The target is the nitrate reductase molybdenum cofactor assembly chaperone from Hydrogenothermaceae, possibly just one domain of it.

Target sequence: MILSEKFELVSLLLRYPDEDIKQVVEKIDLKEIEDEKITKVINYYKETNLFEIQQEYVKSFDLNEKSTLYLTYHKFKDDPKRGNYLSRLVEYYREKGFEFVNNELPDFLPVVLEFVSYIDEETGKKVLQAFSKELNQIYEGLIKTDSKFTPLIEFILETIQEREVKQNG

Starting nanobody (VHH), numbered sequentially along the chain: QVQLVESGGGLVQPGGSLRLSCVDSRSDVYYIYSNWYRQAPGKERELVAALRITGRTYYADSVKGRFTISRDNAKNTVYLQMRDLKPEDTAVYYCNLAYSEESPDGPWGQGTQVTVSS

Modelled complex:
């Protein structure tokens, strides 16, 4: 599995889990992945009922502002500059030919990962590196809550070479 | 081994609709990529539509806005909904399932014939 495909899979795993996502994840052939961090989360999905995964997701991302998946919230919070940044991000997606779903904000990490998987690898890493501080904030928030989703943020951070992330085996 | 079965083809008038289905005999495996190809007489096989694991889709320019690819995860079935069919859409349609975009190989089934004529 190449890096762009791993970003797509991580994007799927960082979305609110529903029955369709759980069914997809349960059927993934682990031999094709070749990444320990992604595999750990897939095994969590295989071993855990949907309701418990949903509770973990809400605890990890919806009830804790420090680990929210809305990247520009970490940067701006209530600053009016956030609206300008979001608008520019939408235009950047459109310039690259990326079709954007209107009901999702462009700074939602799963959307960013889908975009990164769509463009060339070097440019995609630079896009993620622009959010390195926000990604590190999410990581630290997930560590503090002992989140089952922590390995996904570890994968992203290692891929963009922002820090050496400790193995949590 | 893997056996792909395409169905839903037939004879239809211009402007008509068809829904093609692709079923994998191994219902316990999910593929990262689900593709529909077509081959007209005397032409090379061409990619018509693709579906990624995230739900993102690709369409050839000639079918964009008329064709829709989808998947039923519970049934491990991939669909191609074809609307506003044109004589140029006449071809044998093949599904292909893959773990990597670089190798859209797997066994090809016999395909399903779509014929659009007045």
């Amino acid at each position: 599995m190449i890096l762009s495909e791993k970003f797509e899979l991580v994007s799927l795993l960082l979305r609110y889990p529903d029955e369709d996502i759980k069914q997809v994840v349960e059927k993934i052939d682990l031999k094709e992945i070749e990444d320990e961090k992604i595999t750990k989360v897939i095994n969590y999905y295989k071993e855990t009922n949907l309701f418990e995964i949903q509770q973990e997701y809400v605890k990890s991302f919806d009830l804790n502002e420090k680990s929210t998946l809305y990247l520009t919230y970490h940067k701006f919070k209530d600053d009016p500059k956030r609206g300008n940044y979001l608008s520019r991000l939408v235009e950047y997606y459109r310039e690259k030919g990326f079709e954007f779903v209107n009901n999702e904000l462009p700074d939602f990490l799963p959307v960013v990962l889908e975009f990164v998987s769509y463009i060339d690898e070097e440019t995609g890493k630079k896009v993620l590196q622009a959010f390195s501080k926000e990604l590190n904030q999410i990581y630290e928030g997930l560590i503090k809550t002992d989140s089952k989703f922590t390995p996904l943020i570890e994968f992203i951070l290692e891929t963009i070479q922002e820090r050496e992330v400790k193995q949590n085996g | 081994q893997v056996q792909l079965v395409e169905s839903g083809g037939g004879l239809v008038q211009p402007g008509g609709s068809l829904r093609l289905s692709c079923v994998d005999s191994r219902s316990d495996v999910y593929y990262i990529y689900s593709n529909w190809y077509r081959q007209a007489p005397g032409k090379e096989r061409e990619l018509v539509a693709a579906l990624r694991i995230t739900g993102r889709t690709y369409y050839a320019d000639s079918v964009k806005g008329r064709f829709t690819i989808s998947r039923d995860n519970a049934k491990n079935t991939v669909y191609l909904q074809m609307r506003d069919l044109k004589p140029e859409d006449t071809a044998v349609y093949y599904c292909n399932l893959a773990y990597s975009e670089e190798s859209p190989d797997g066994p090809w089934g016999q395909g399903t014939q779509v014929t659009v004529s007045s």

All structures and outcomes here are computed rather than measured, with each edit judged by how a structure prediction model scores the interface.

## Variant 1: I53Y

I53Y is expected to reduce affinity relative to the starting nanobody, which is the first parent. It replaces a branched aliphatic side chain in CDR2 with a larger aromatic one. Neither sequence docks convincingly, so there are no dependable contacts to explain the drop. Ile53 stays.

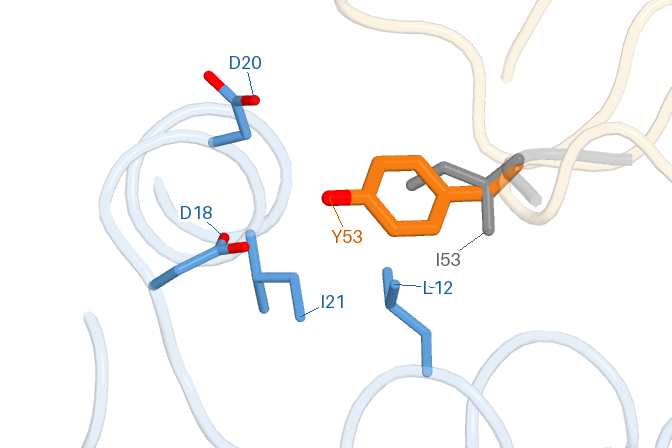
I53Y near the target's Leu12, Asp20 and Ile21, with the old binder laid onto the new pose; the old side chain is gray, the new one orange and target residues blue. These views use one predicted model apiece and draw its polar contacts as dashes; some don't hold up in repeat predictions, and the text doesn't count them.

## Variant 2: Y33F

Y33F, in CDR1, is inferior by the score. The edit keeps the ring and removes the hydroxyl, and with it the side chain's ability to hydrogen bond. That could matter, but with both placements uncertain no particular bond can be blamed. Tyr33 is kept.

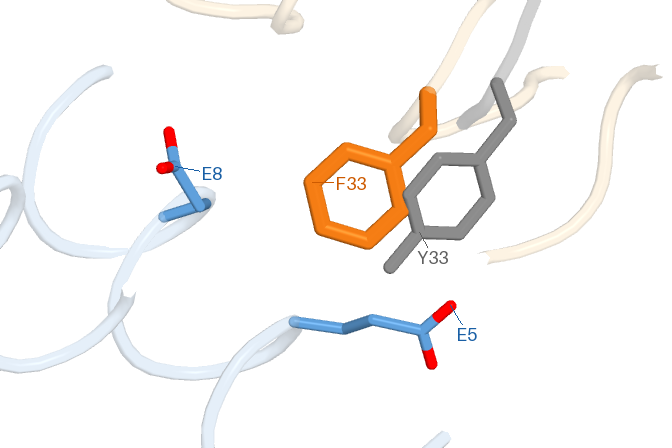
Y33F with the target's Glu5 and Glu8.

## Variant 3: Y99L

With Y99L, affinity is expected to fall. This CDR3 position stays hydrophobic but loses its ring and hydroxyl. The model still cannot settle on a binding mode, so the cause is unclear and the parent is unchanged.

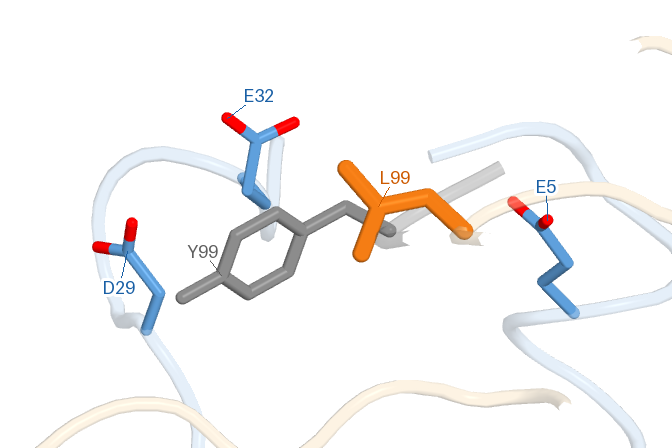
Y99L with the target's Glu5, Asp29 and Glu32.

## Variant 4: I53P

I53P scores as inferior to the parent. Proline restricts the CDR2 backbone and removes an amide hydrogen, though without a reliable complex either explanation is a guess. Isoleucine remains, having outscored both a bulkier and a more rigid replacement.

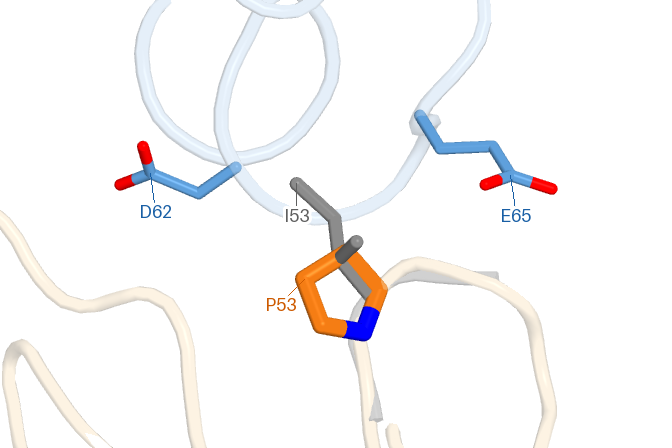
I53P near the target's Asp62 and Glu65, with the old binder laid onto the new pose.

## Variant 5: I32M

I32M is expected to enhance affinity, and it becomes the parent. Where the isoleucine version had no trustworthy placement, the nanobody now docks with Met32 of CDR1 against the target's Met1, Glu5 and Glu8, at the start of the chain.

Methionine is longer than isoleucine, unbranched and flexible. It plausibly fits along the nonpolar stems of those helical glutamates while leaving their charged tips free.

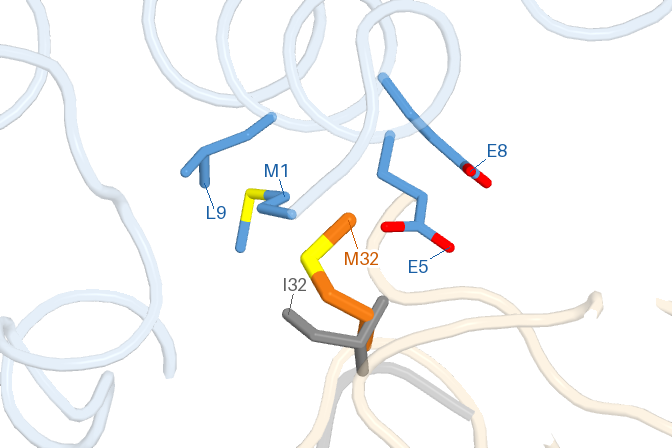
I32M with the target's Met1, Glu5, Glu8 and Leu9.

## Variant 6: R56I

R56I is expected to reduce affinity. In the parent, Arg56 of CDR2 does three jobs: it lies against the target's Phe98, hydrogen bonds to the backbone of target Glu99 and forms a salt bridge with Glu114. Isoleucine can make neither polar interaction, and the docking becomes uncertain again. Arg56 looks like an anchor, and it is retained.

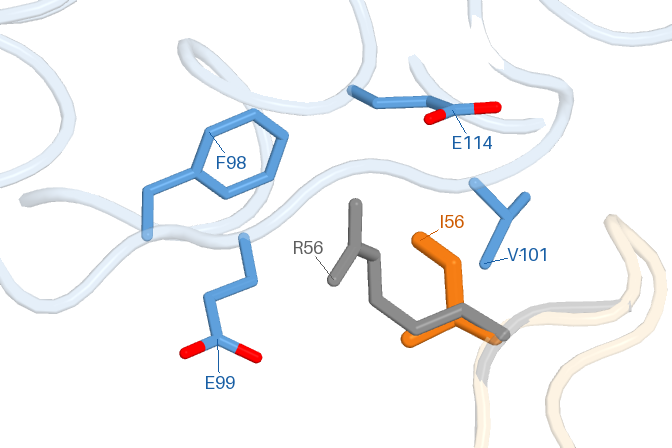
R56I with the target's Phe98, Glu99, Val101 and Glu114.

## Variant 7: Y30S+Y33W

Y30S+Y33W is inferior by a wide margin in the score. Both edits fall in CDR1. The parent's Tyr30 rests on the target's Val24 and Lys27, with a backbone-to-backbone hydrogen bond to Lys27, while Tyr33 leans on target Glu5.

With a small polar residue at one site and a larger ring at the other, no reliable pose survives. Either edit or both could be responsible, and neither is kept.

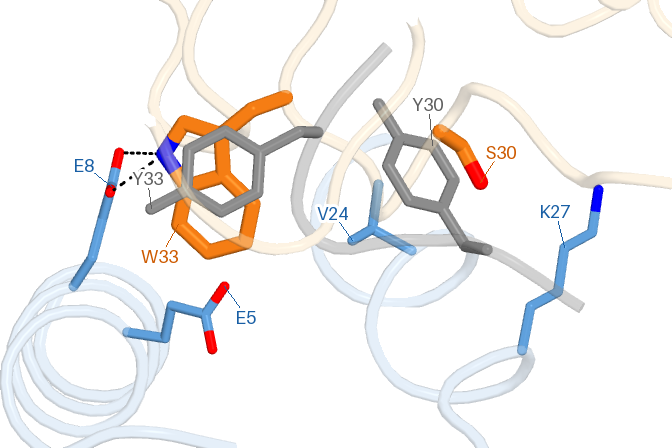
Y30S+Y33W with the target's Glu5, Glu8, Val24 and Lys27.

## Variant 8: Y58L

Y58L leaves predicted affinity about where it was. Tyr58 in CDR2 touches the target's Tyr118, whereas leucine finds no consistent partner. Since losing the contact costs so little, this aromatic pairing is probably peripheral. The parent keeps Tyr58.

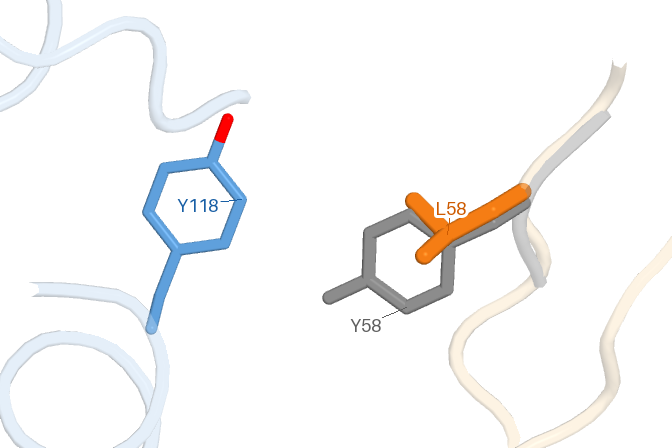
Y58L with the target's Tyr118.

## Variant 9: Y30E

Y30E is expected to reduce affinity sharply. The contacts of Tyr30 with the target's Val24 and Lys27 give way to a complex the model cannot place with confidence. Glutamate could in principle pair with that lysine, but it also brings a charge to a hydrophobic valine on a generally acidic surface, which may be the larger effect. The edit is dropped.

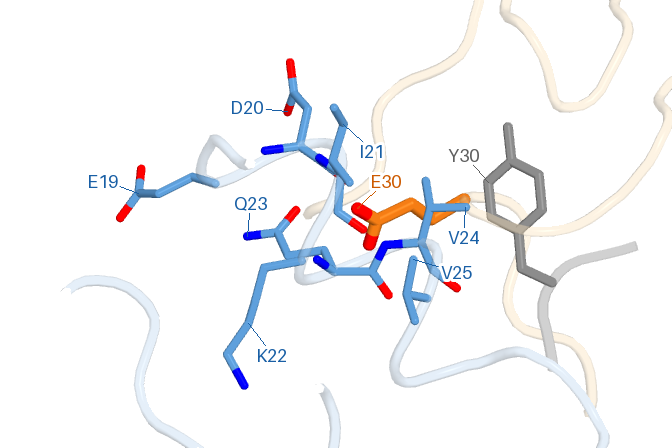
Y30E near the target's Asp20, Gln23 and Val24, with the variant laid onto the earlier design's pose.

## Variant 10: G106S

G106S is superior by the score and is carried forward. Neither glycine nor serine at this CDR3 position makes steady contact with the target, so the interface does not explain the gain. Serine allows fewer backbone conformations and might help set the loop's shape, but that is conjecture.

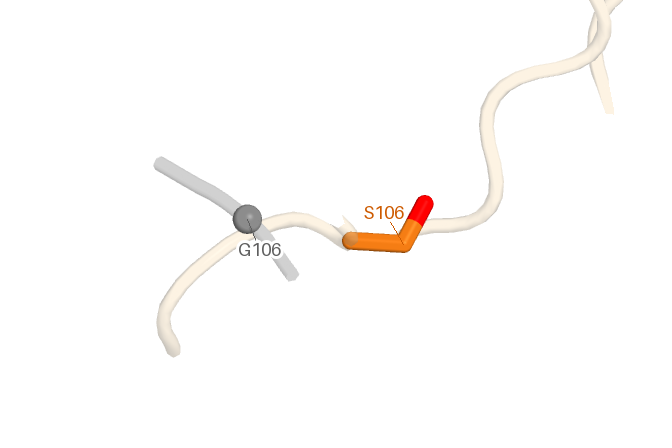
G106S, with no target residue close enough to be drawn.

## Variant 11: V29T+Y99S

Together, V29T+Y99S are expected to enhance affinity, and both enter the parent. In CDR1, Val29 only grazes the target's Lys27, and the similarly sized but more polar threonine brushes both Lys27 and target Asp29. In CDR3, Ser99 sits against the target's Glu32, as the tyrosine did.

The clearest change is next door, where the binder's Asp28 now lies against Lys27 and forms a salt bridge with it. That may account for the gain, but neither edit can be credited separately.

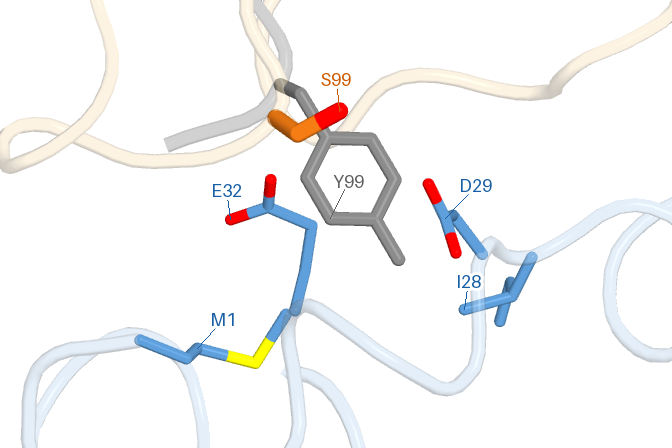
Y99S, one of the two edits, with the target's Met1, Ile28, Asp29 and Glu32.

## Variant 12: S100K

S100K is inferior to the parent by the score. Ser100 in CDR3 hydrogen bonds to the target's Glu5, while lysine forms a salt bridge with target Glu32 instead. Meanwhile the binder's Ser103 loses its hydrogen bond to Glu32, and its Asp28 loses both packing and the salt bridge with Lys27.

The long side chain seems to gain one charge pair by disturbing several existing interactions. Ser100 stays.

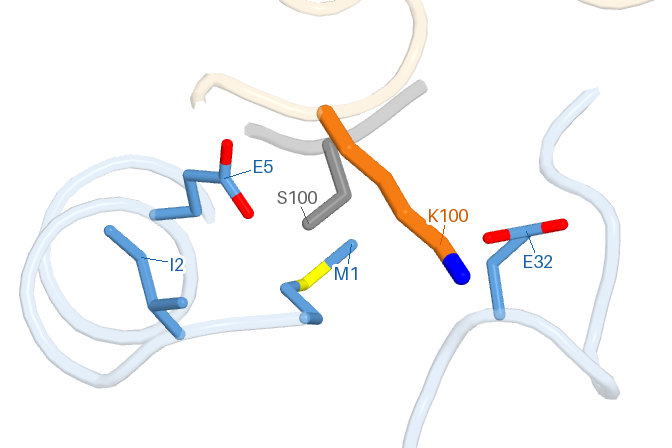
S100K with the target's Met1, Ile2, Glu5 and Glu32.

## Variant 13: E102K

E102K is roughly level with the parent by the score. Glu102 in CDR3 hydrogen bonds to the backbone of the target's Met1 and touches Ile2. Lysine keeps the Ile2 contact and trades the hydrogen bond for a salt bridge with target Glu34. The exchange appears even, suggesting that this position accepts either charge. Glu102 remains.

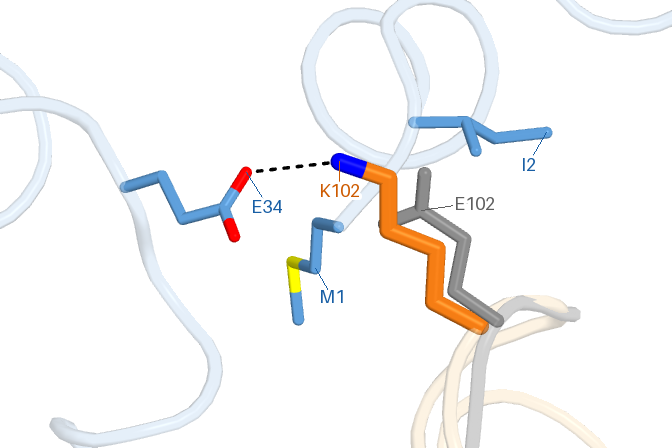
E102K with the target's Met1, Ile2 and Glu34.

## Variant 14: R56V

Affinity is expected to decrease with R56V. Valine still touches the target's Glu114, but the salt bridge is gone, along with arginine's contacts to Phe98 and the backbone of target Glu99. CDR1 is affected too: Asp28 lets go of the target's Lys27, and Tyr30 loses its backbone bond to it.

Like isoleucine, valine lacks arginine's reach and charge, and the distant losses suggest that Arg56 helps position the whole nanobody. The arginine is kept.

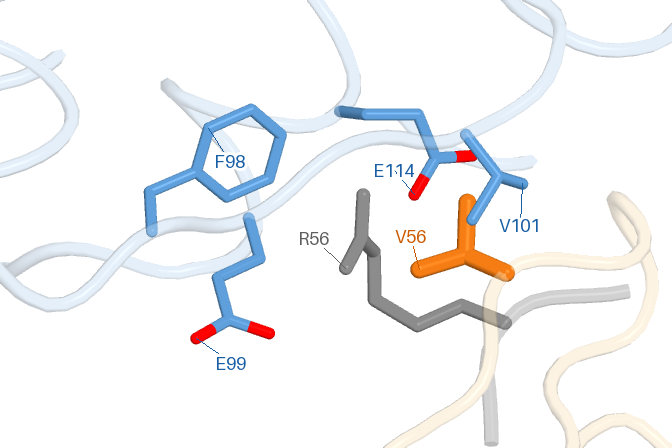
R56V with the target's Phe98, Glu99, Val101 and Glu114.

## Variant 15: S100F

S100F is expected to reduce affinity greatly. Phenylalanine cannot replace serine's hydrogen bond to the target's Glu5, and the model no longer finds a dependable pose. Taken with the lysine result, this suggests that position 100 needs a small side chain able to make that bond. The parent is unchanged.

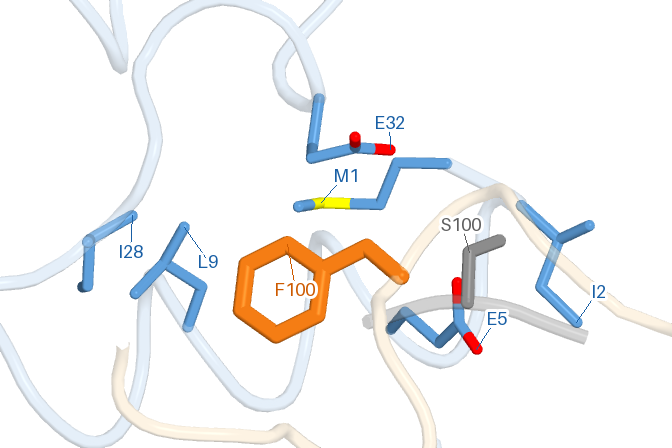
S100F with the target's Ile2, Glu5, Leu9 and Glu32.

## Variant 16: T29L

T29L makes no appreciable difference to the score. Leucine sits more fully against the target's Asp29, where threonine only skimmed that residue and Lys27, but the binder's Ser103 loses its hydrogen bond to target Glu32. The two effects may cancel, or this position may simply be tolerant. Thr29 stays.

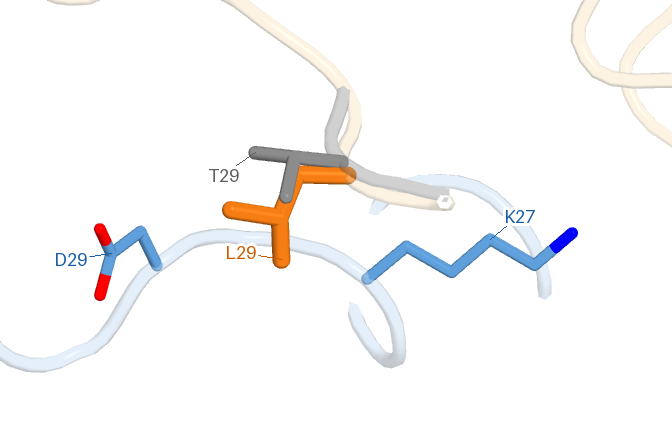
T29L with the target's Lys27 and Asp29.

## Variant 17: Y30A

Y30A is expected to enhance affinity substantially, making it the new parent. Alanine retains the same contacts as tyrosine: packing against the target's Val24 and Lys27, and the backbone hydrogen bond to Lys27. The ring is evidently dispensable, and the contacts alone do not explain so large a gain.

One reading is that a methyl group lets CDR1 settle comfortably against this helix while remaining nonpolar beside the valine. That fits the poor glutamate result. It also leaves open whether the earlier serine suffered from its own polarity or from the accompanying Y33W.

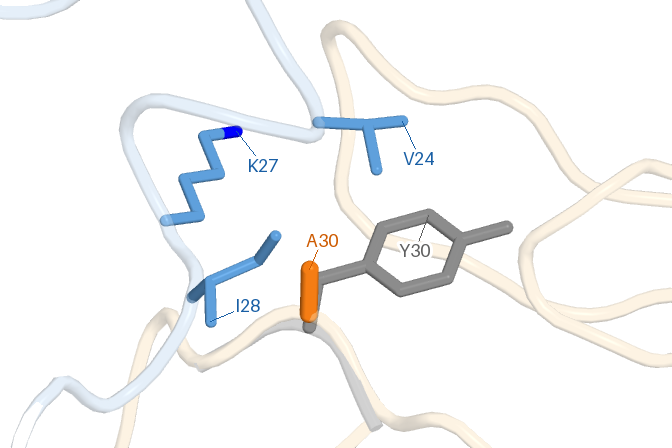
Y30A with the target's Val24, Lys27 and Ile28.

## Variant 18: A30Y+M32F

A30Y+M32F is far inferior by the score. The restored Tyr30 touches the target's Val24 and Lys27 but lacks the backbone hydrogen bond. Met32 in the parent lies against target Glu5, Glu8 and Leu9, whereas phenylalanine contacts Met1, Glu5 and Glu8, missing the leucine.

Elsewhere, the binder's Thr54 switches its hydrogen bond from Glu114 to Glu8, and framework Asn73 loses its contacts with Val24 and Lys27. Two rings may crowd CDR1 enough to shift the interface. Undoing Y30A could explain much of the loss, however, so the cost of M32F is unknown. Neither edit is kept.

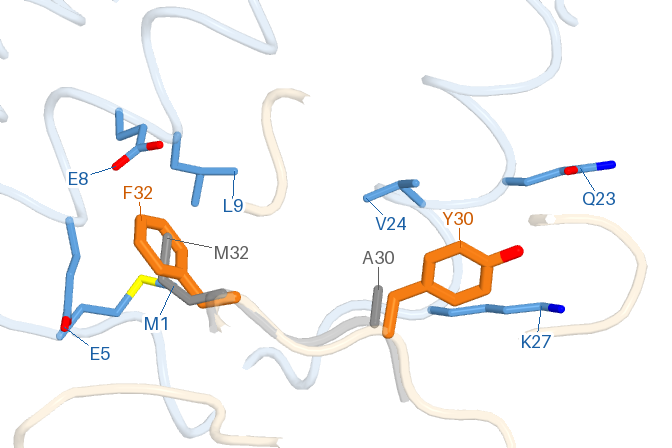
A30Y+M32F with the target's Glu5, Glu8, Leu9, Val24 and Lys27.

## What the target wants from a binder

The best design is variant 17, carrying V29T+Y30A+I32M+Y99S+G106S. It is far superior to the start by the score and has a confidently predicted interface.

Final sequence: QVQLVESGGGLVQPGGSLRLSCVDSRSDTAYMYSNWYRQAPGKERELVAALRITGRTYYADSVKGRFTISRDNAKNTVYLQMRDLKPEDTAVYYCNLASSEESPDSPWGQGTQVTVSS

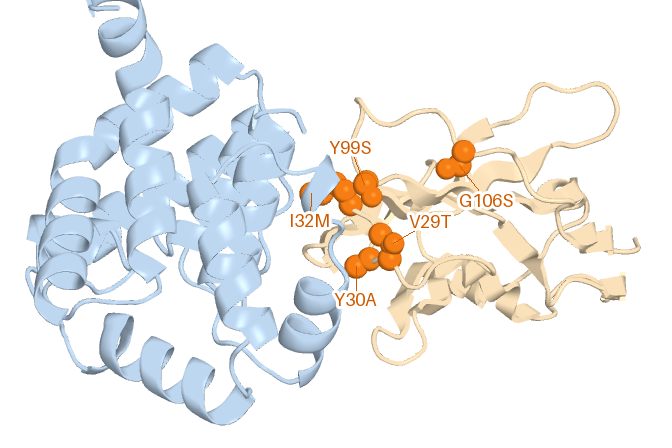
The final complex, with the target pale blue, the binder pale orange and side chains that differ from the start as orange spheres.

The predictions favor a CDR1 that fits closely against the target's first helices. That means a small nonpolar alanine at binder position 30, against the target's Val24 and Lys27, and a flexible methionine at 32, along Glu5, Glu8 and Leu9. Beside them, the binder's Tyr33 offers a ring and a hydrogen bond to Glu5, and its Ile53 covers the hydrophobic Leu9, Val24 and Ile28 of the target.

The acidic surface appears to want well-placed polar partners: Arg56 reaching the target's Glu114 and Glu99 backbone, and a small Ser100 bonding to Glu5. The model also pairs the binder's Asp28 with Lys27, Arg52 with Glu8, Thr54 with Glu114 and Ser103 with Glu32, although those positions were never edited. Ser106 is favored without touching the target, Ser99 is supported only as part of a pair, and positions 29, 58 and 102 tolerate the alternatives tried.

The predictions argue against a negative charge or a bulky ring at binder position 30, large side chains at 100, short aliphatic ones at 56 and, less certainly, replacing Tyr33 or Ile53. They also discourage adding positive charge simply because the target is acidic, since both new lysines find a glutamate and neither improves predicted affinity.